# A minibinder against an ArsR family regulator

A glycine lies in the middle of the target's helical binding face, leaving a gap in the side chains among arginines and leucines. The target is a DNA-binding transcriptional regulator of the ArsR family from Actinomycetes, and the binder was a 67-residue miniprotein.

Target sequence: MHAHDNTPGRPPEGSDEQYGAAAEVLGLLADPTRLHLLRLLTTEQDVSTLTAQVEASRSSVSQHLGRLRLAGLVTSRREGRRMLYRITSDHLAALVEEALGYAYHAVHDIPHHRAAAPAPRRNGAERRGQPAPPTGGDAAARGGPTTGGTLAP

Starting binder: QYYYEIDPSWLSRKDLRRFRRFIRRVRNATDAEIDAAFAELVAEAGEDDDELLVEASAFAIYLRSSR

This is the structural model for those sequences.
């Protein structure tokens, strides 16, 4: 363990392992259905109830839940003949809300239509060959980003 | 990476047999064969088999990440 981890009032400087773990969690959030499910799972629910609330098949919801539970982002417990799922951490719930809050501002607070809401990131950096998309040579009719603020809250 | 643990005791006896069959089928399978095996499981699944699909999905992901 690193002796530097106890700096008061601020998280210690990140290690490569910490950055890797954080990136792994963010990668798991990089899916519209998984974000929706995690938000719903602040209330304990089963697969059929979740499926009724998202734009995804029962098979897709089951696959997302398997992935989330494997990664420890949701837990489950049996209640009678049902398995109920729930998000594991208030920190994770807050992270999901921050992501949605950022996206809300990107969609609604840039009325110049210059910026579409950023898609959940797929690893691969498809936009790497260009400057940051919200300010670059995309459709210039998107407002906001020309003022120095792009999709930021 | 993330720590993986499956507890298939949550499954009915019927679904546990299906899960064990799935595991045996995919243990040494390619990704495409795993996808096909899972698709067959989905096609056979009834309304009460959601937990089987969740468990099979978790195992397939674990298997891919561990090789």
């Amino acid at each position: 363990m690193h002796a530097h981890d106890n700096t008061p009032g601020r998280p210690p400087e990140g290690s490569d392992e910490q950055y890797g773990a954080a990136a792994e969690v963010l990668g798991l959030l990089a899916d519209p259905t998984r974000l929706h499910l995690l938000r719903l799972l602040t209330t304990e629910q089963d697969v059929s109830t979740l499926t009724a609330q998202v734009e995804a098949s029962r098979s897709s919801v089951s696959q997302h839940l398997g992935r989330l539970r494997l990664a420890g982002l949701v837990t489950s417990r049996r209640e009678g003949r049902r398995m109920l799922y729930r998000i594991t951490s208030d920190h994770l719930a807050a992270l999901v809300e921050e992501a949605l809050g950022y996206a809300y501002h990107a969609v609604h607070d840039i009325p110049h239509h210059r910026a579409a809401a950023p898609a959940p990131r797929r690893n691969g950096a498809e936009r790497r060959g260009q400057p940051a998309p919200p300010t670059g040579g995309d459709a210039a009719a998107r407002g906001g980003p020309t003022t120095g603020g792009t999709l930021a809250p | 990476q993330y720590y993986y643990e499956i507890d298939p005791s949550w499954l009915s006896r019927k679904d546990l047999r299906r899960f064990r069959r799935f595991i045996r089928r995919v243990r040494n399978a390619t990704d495409a064969e795993i996808d096909a095996a899972f698709a067959e499981l989905v096609a056979e699944a009834g309304e009460d088999d959601d937990e089987l699909l969740v468990e099979a999905s978790a195992f397939a992901i674990y298997l891919r990440s561990s090789r």

The binder's third helix lay across this face, flanked by its second helix and loops. All structures and changes in binding described here were predicted, not measured. Each mutant carried three substitutions in the working design, the best binder up to that point.

## The loops and the central helix

The first mutant was Y2M+W10Y+L53H. Binder Tyr2 had rested on target Ala71, and Leu53 had grazed target Arg58 and Ser62. Trp10 had lain against the target's Arg69, Arg78 and Met83, with a backbone hydrogen bond to Arg78. The mutant was inferior by the score. Met2 kept its contact, but Tyr10 lost Arg69 and the hydrogen bond, and binder Gly46 lost its backbone bond to Arg58. Both edges of the interface may have loosened.

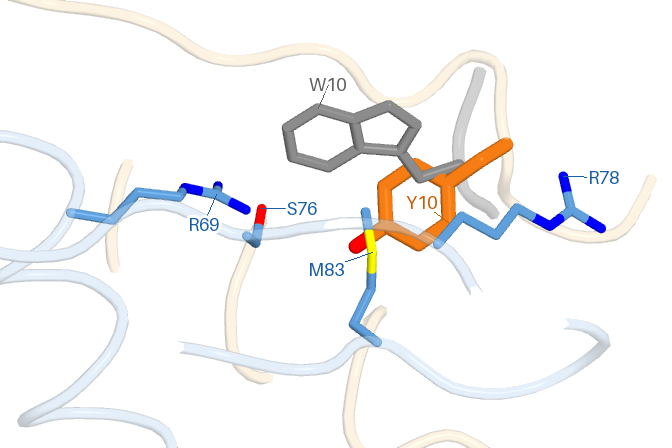
W10Y near target Arg69, Arg78 and Met83, with the old side chain gray, the new one orange and the target's residues blue. The close-ups each come from a single predicted structure, whose polar contacts are dashed; the discussion ignores those that don't recur across predictions.

D50Q+E51I+I61E changed three positions along the third helix. Asp50 had touched target Val47 and formed a salt bridge with Arg58, Glu51 had met target Met83, and Ile61 had leaned on target Arg67 and Leu70. By the score this was far inferior, and the binder could not be placed reliably. Removing two acids from opposite a basic surface, or putting a charge against a leucine, could each have been costly.

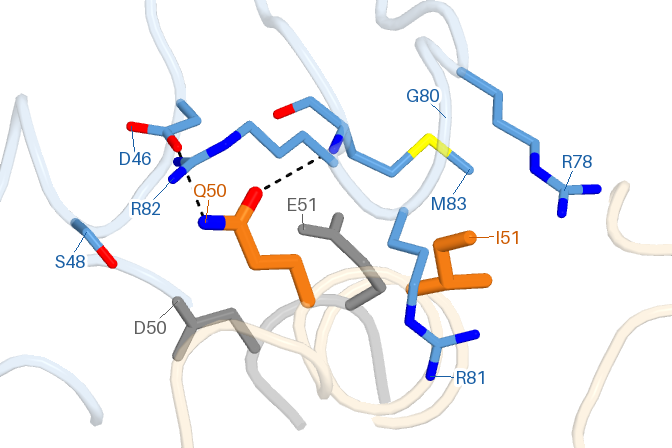
D50Q and E51I beside target Ser48, Arg78 and Met83.

In F38I+E47K+V54F, the outgoing Phe38 had contacted target Gln63, Glu47 had brushed target Arg58, and Val54 had nestled among target Ser62, Leu65 and Tyr85. The result was much inferior, with no dependable binding arrangement. I suspect phenylalanine was too large for the valine's niche, though the other substitutions may have contributed.

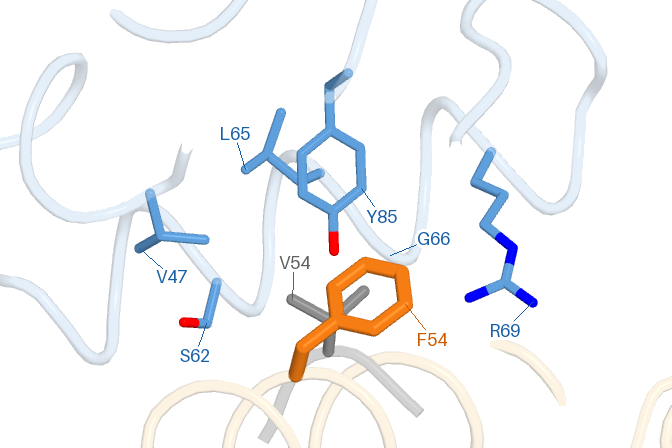
V54F among target Ser62, Leu65 and Tyr85.

Q1P+Y4E+F38H replaced Gln1, which had no steady partner, Tyr4 on target Leu70, and Phe38 on target Gln63. It scored as inferior. His38 still reached Gln63, but Glu4 made no lasting contact, and binder Asp50 stopped packing against target Arg58. The loss of aromatic cover over Leu70 was one possible cause.

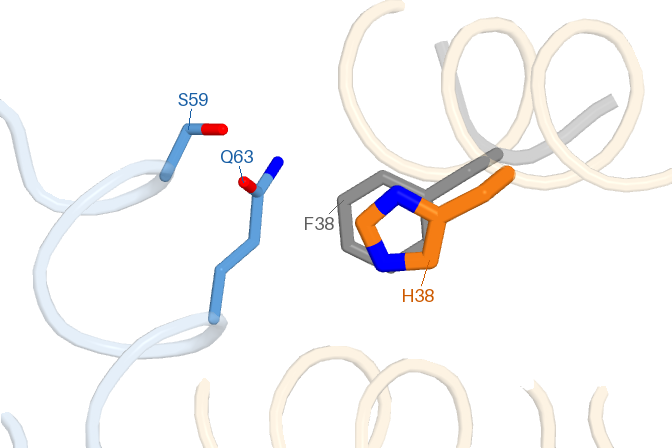
F38H next to target Ser59 and Gln63.

Next came Y2F+A45V+A58N. Tyr2 had touched target Ala71, Ala45 had skimmed target Arg58, and Ala58 had sat on the target's central glycine, Gly66. The score made this mutant far inferior. No trustworthy complex emerged, so a poor fit of asparagine's short polar side chain over the glycine is only a guess.

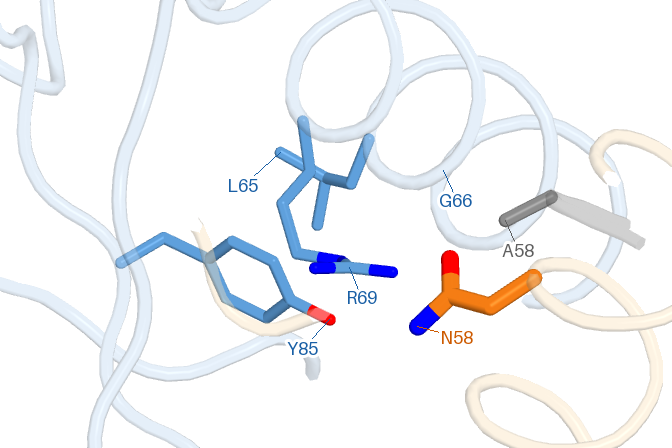
A58N facing target Gly66 and Arg69.

E55R+A58L+I61V altered Glu55, the salt-bridge partner of target Arg69, along with Ala58 over target Gly66 and Ile61 against target Arg67 and Leu70. It was inferior by a wide margin and had no settled placement. Repulsion between the new arginine and Arg69 was a plausible cause.

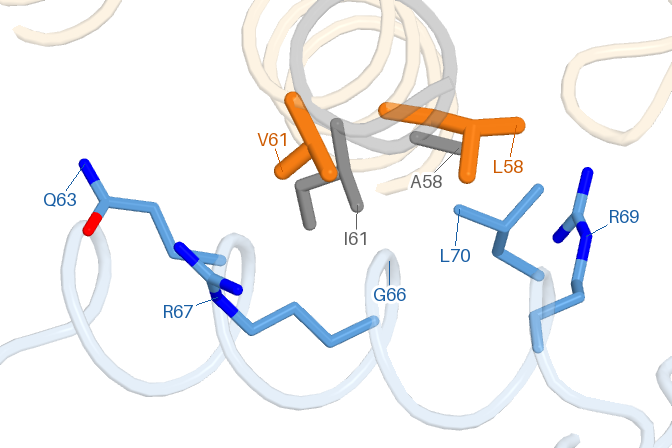
I61V and A58L opposite target Gly66, Arg67 and Leu70.

With Y2I+F38Q+D50L, the residues replaced were Tyr2 at target Ala71, Phe38 at target Gln63, and Asp50 at target Val47 and Arg58. This proved far inferior, and its docking was uncertain. Leucine cannot supply the aspartate's salt bridge, which probably mattered.

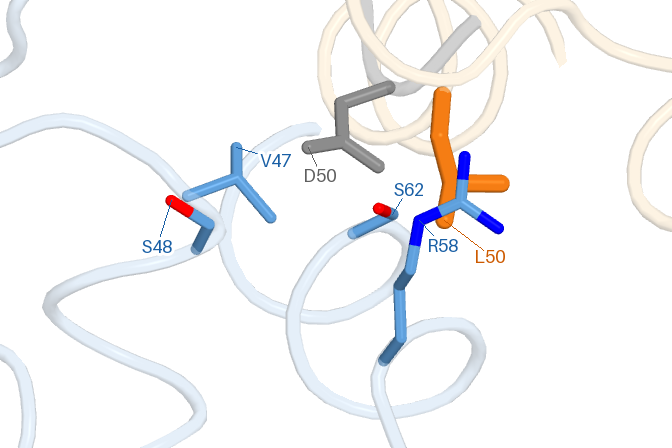
D50L, overlaid on the working design's pose, near target Val47 and Arg58.

E5L+W10D+A58Q exchanged Glu5, which had no regular contact, Trp10 against target Arg69, Arg78 and Met83, and Ala58 on target Gly66. It was superior by the score and became the working design. Gln58 covered Gly66, reached target Leu70 and hydrogen-bonded to Arg69. Asp10 retained Met83 and the backbone bond to Arg78, Leu5 stayed free, and binder Tyr4 left Leu70. Glutamine's reach and an acid near the arginines may both have helped, but their effects could not be separated.

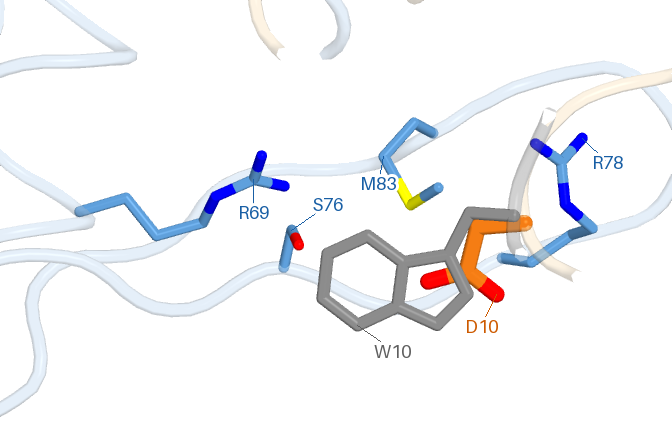
W10D beside target Arg69, Arg78 and Met83.

## The helical scaffold and the arginine-facing surface

K14R+D35Q+A60G changed one residue in each binder helix, none in steady contact with the target. Against the new working design it was far inferior, with no reliable complex. The contacts did not explain this, although glycine may have destabilized the third helix.

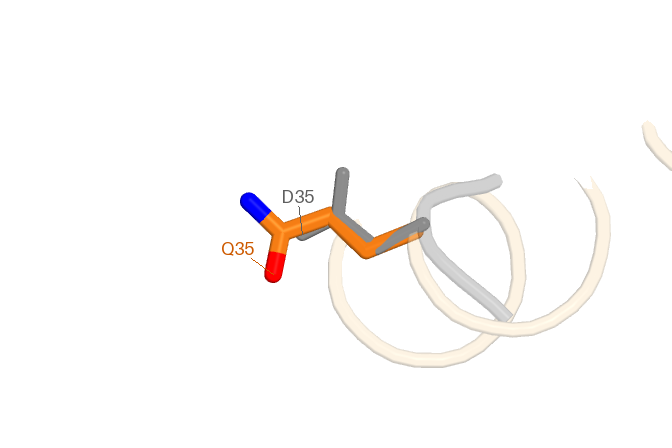
D35Q, overlaid on the working design's pose, with no target residue near enough to draw.

L5Y+D10W+Q58T acted on the free Leu5, on Asp10 at target Arg78 and Met83, and on Gln58 at target Gly66, Arg69 and Leu70. The outcome was greatly inferior by the score. Tyr5 only grazed Arg69, and Trp10 lay against Arg78 and Met83 without the backbone bond. Thr58 kept Leu70 and the hydrogen bond to Arg69 but left Gly66, suggesting that this bond alone was not enough.

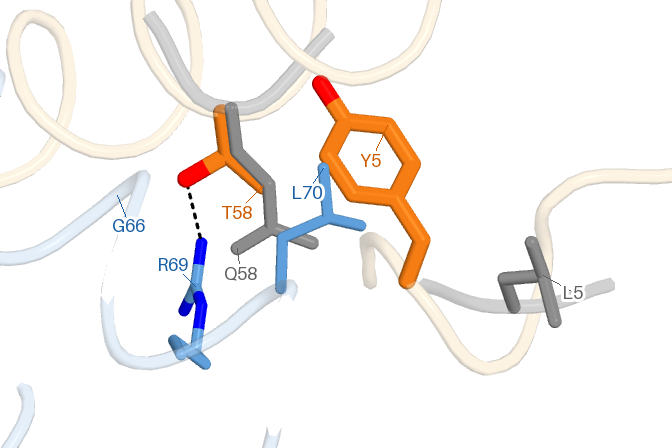
Q58T and L5Y around target Gly66, Arg69 and Leu70.

In F38L+D50Q+S57I, both Phe38 and Ser57 had touched target Gln63, while Asp50 had engaged target Val47 and Arg58. This mutant came out far inferior and could not be docked convincingly. The missing charge at position 50 was again suspect, as was crowding by Ile57.

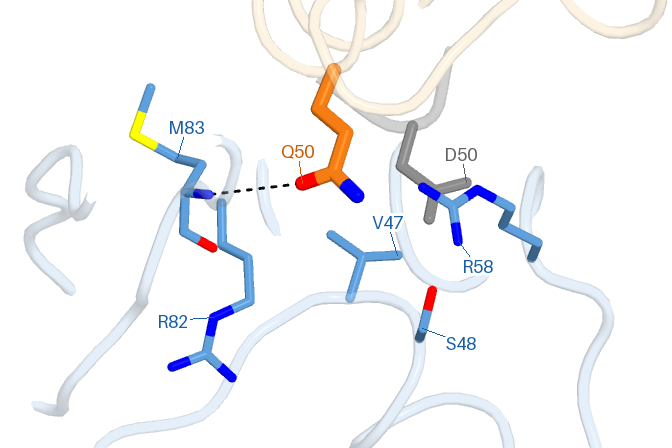
D50Q near target Val47, Ser48 and Arg58.

D10L+Q58E+I61T involved Asp10 at target Arg78 and Met83, Gln58 across target Gly66, Arg69 and Leu70, and Ile61 on target Arg67 and Leu70. The score rated it inferior. Yet Glu58 kept its packing and formed a salt bridge with Arg69, and Thr61 kept both neighbors. Binder Ser9 and Ser57 even gained hydrogen bonds, to Arg78 and the backbone of target Gln63 respectively. Perhaps the backbone bond lost at Leu10, or the less hydrophobic Thr61, outweighed these gains.

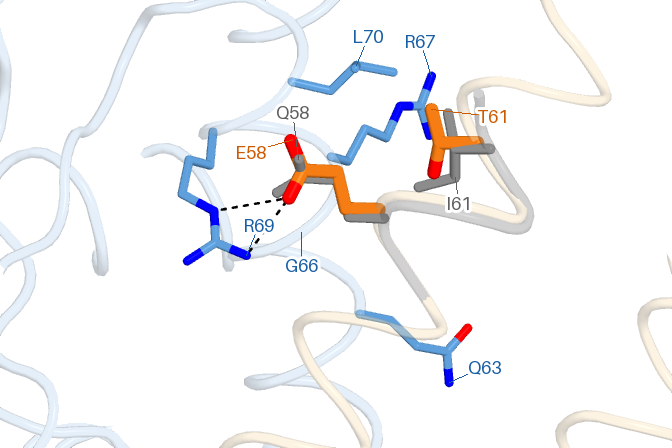
Q58E and I61T against target Gly66, Arg67, Arg69 and Leu70.

D49E+E55Q+S57A followed. Asp49 had lightly touched target Arg58, Glu55 had paired with target Arg69, and Ser57 had rested on target Gln63. Conservative as they were, the substitutions gave a far inferior design with no credible placement. Neutralizing Glu55 seemed the likeliest reason.

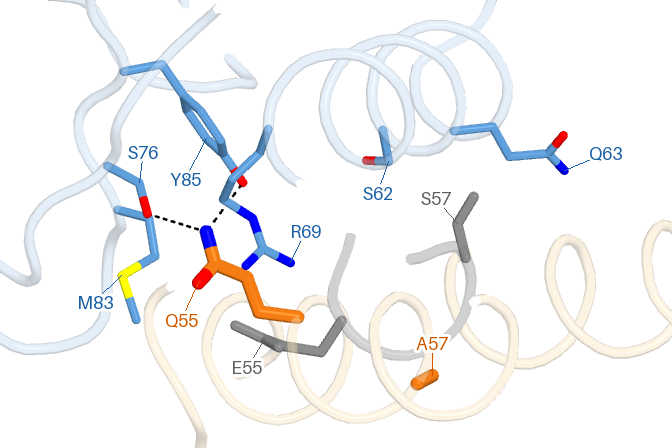
E55Q and S57A near target Gln63 and Arg69.

S9I+D10V+D50Y replaced Ser9 at the fringe of target Arg78, Asp10 at target Arg78 and Met83, and Asp50 at target Val47 and Arg58. It was much inferior by the score, and its position on the target remained unresolved. Tyrosine's bulk and lack of charge probably suited Arg58 poorly.

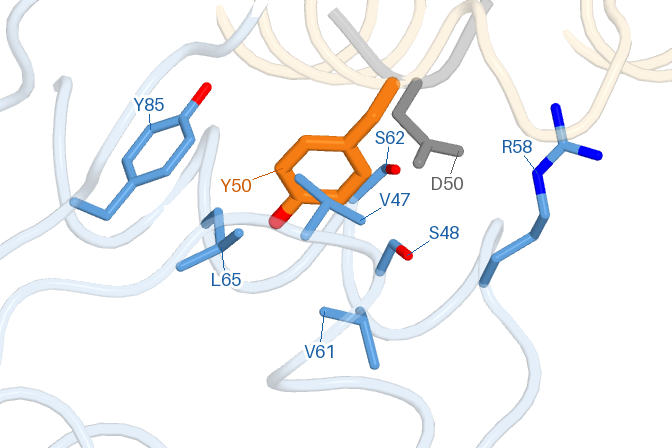
D50Y, overlaid on the working design's pose, among target Val47, Arg58 and Ser62.

Before L11V+L53N+E55R, Leu11 had brushed target Arg78, Leu53 had skimmed target Arg58 and Ser62, and Glu55 had bridged to target Arg69. The mutant was far inferior. Arg55 put a positive charge beside Arg69, and a new salt bridge from binder Glu51 to Arg69 apparently did not compensate. Val11 lost its contact, Asn53 grazed only Ser62, and binder Asp10 and Tyr62 came off target Met83 and Leu70.

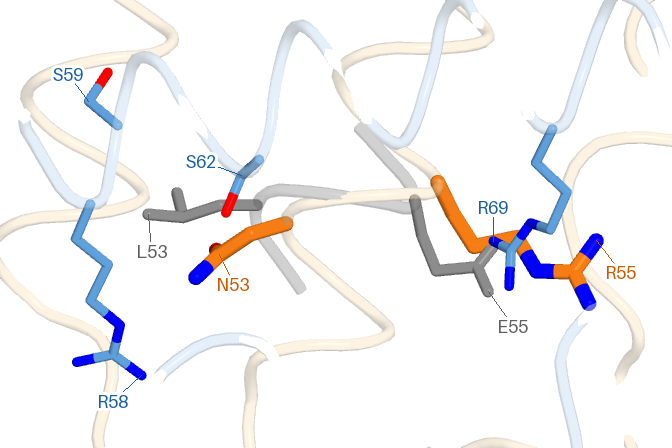
E55R and L53N facing target Arg58, Ser62 and Arg69.

D10N+E55S+Q58R changed Asp10, at target Arg78 and Met83, and two partners of target Arg69, Glu55 and Gln58. By the score it was inferior, and greatly so. Asn10 preserved its contacts, but Ser55 disengaged, and Arg58 of the binder pressed against target Gly66, Leu70 and the like-charged Arg69. Binder Glu51, Leu53 and Ser57 gained interactions, which seemingly could not offset trading attraction for repulsion.

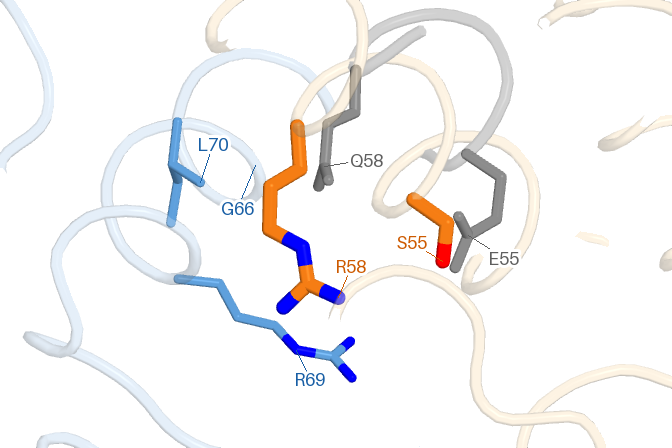
Q58R and E55S beside target Gly66, Arg69 and Leu70.

## The rim of the interface

A39E+E47P+S65Q concerned Ala39 and Ser65, neither with a steady partner, and the loop residue Glu47, which had just reached target Arg58. This mutant was superior by the score and was carried forward. Glu39 now grazed target Ser59 and Gln63, Gln65 brushed target Leu70, and Pro47 stayed at the edge of Arg58, against which binder Leu53 now packed. Proline may have stiffened the loop while the longer side chains extended the rim, but none was tested alone.

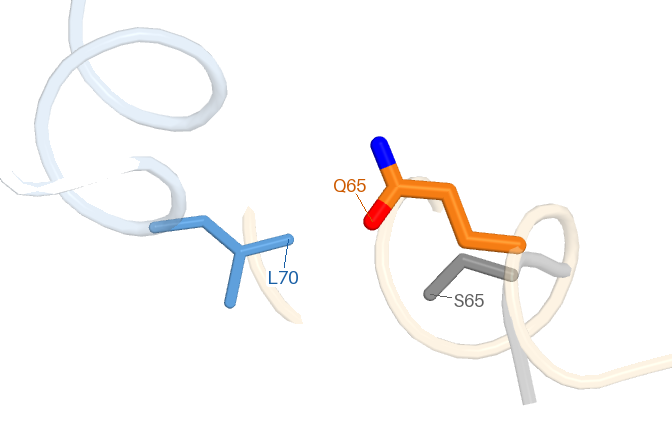
S65Q next to target Leu70.

## The interface as a whole

The best design overall carried E5L+W10D+A39E+E47P+A58Q+S65Q. It was far superior to the start by the score, and its interface was predicted with confidence.

Final binder: QYYYLIDPSDLSRKDLRRFRRFIRRVRNATDAEIDAAFEELVAEAGPDDDELLVEASQFAIYLRQSR

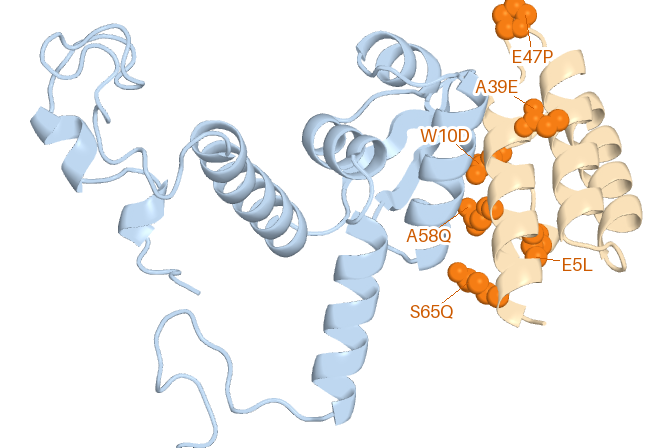
The final complex, with the target pale blue, the binder pale orange and the side chains that differ from the start as orange spheres.

Since substitutions always came together, the lessons for single positions are inferences. The predictions favored acids at binder positions 50 and 55, facing target Arg58 and Arg69, and every mutant that replaced either was far inferior. In the final model, binder Glu51 also paired with Arg69 and hydrogen-bonded to target Tyr85. At position 58 they favored glutamine, which spanned target Gly66 to reach Arg69 and Leu70.

Around these, the favored binder had a compact valine at 54, hydrophobic Ile61 and Tyr62 over target Leu70, and Phe38 and a small Ser57 against target Gln63. Its Gly46 backbone held target Arg58, and position 10 needed no large aromatic ring. The predictions argued against positive charge near target Arg69 and, more tentatively, against bulk at binder position 54 or glycine within the third helix.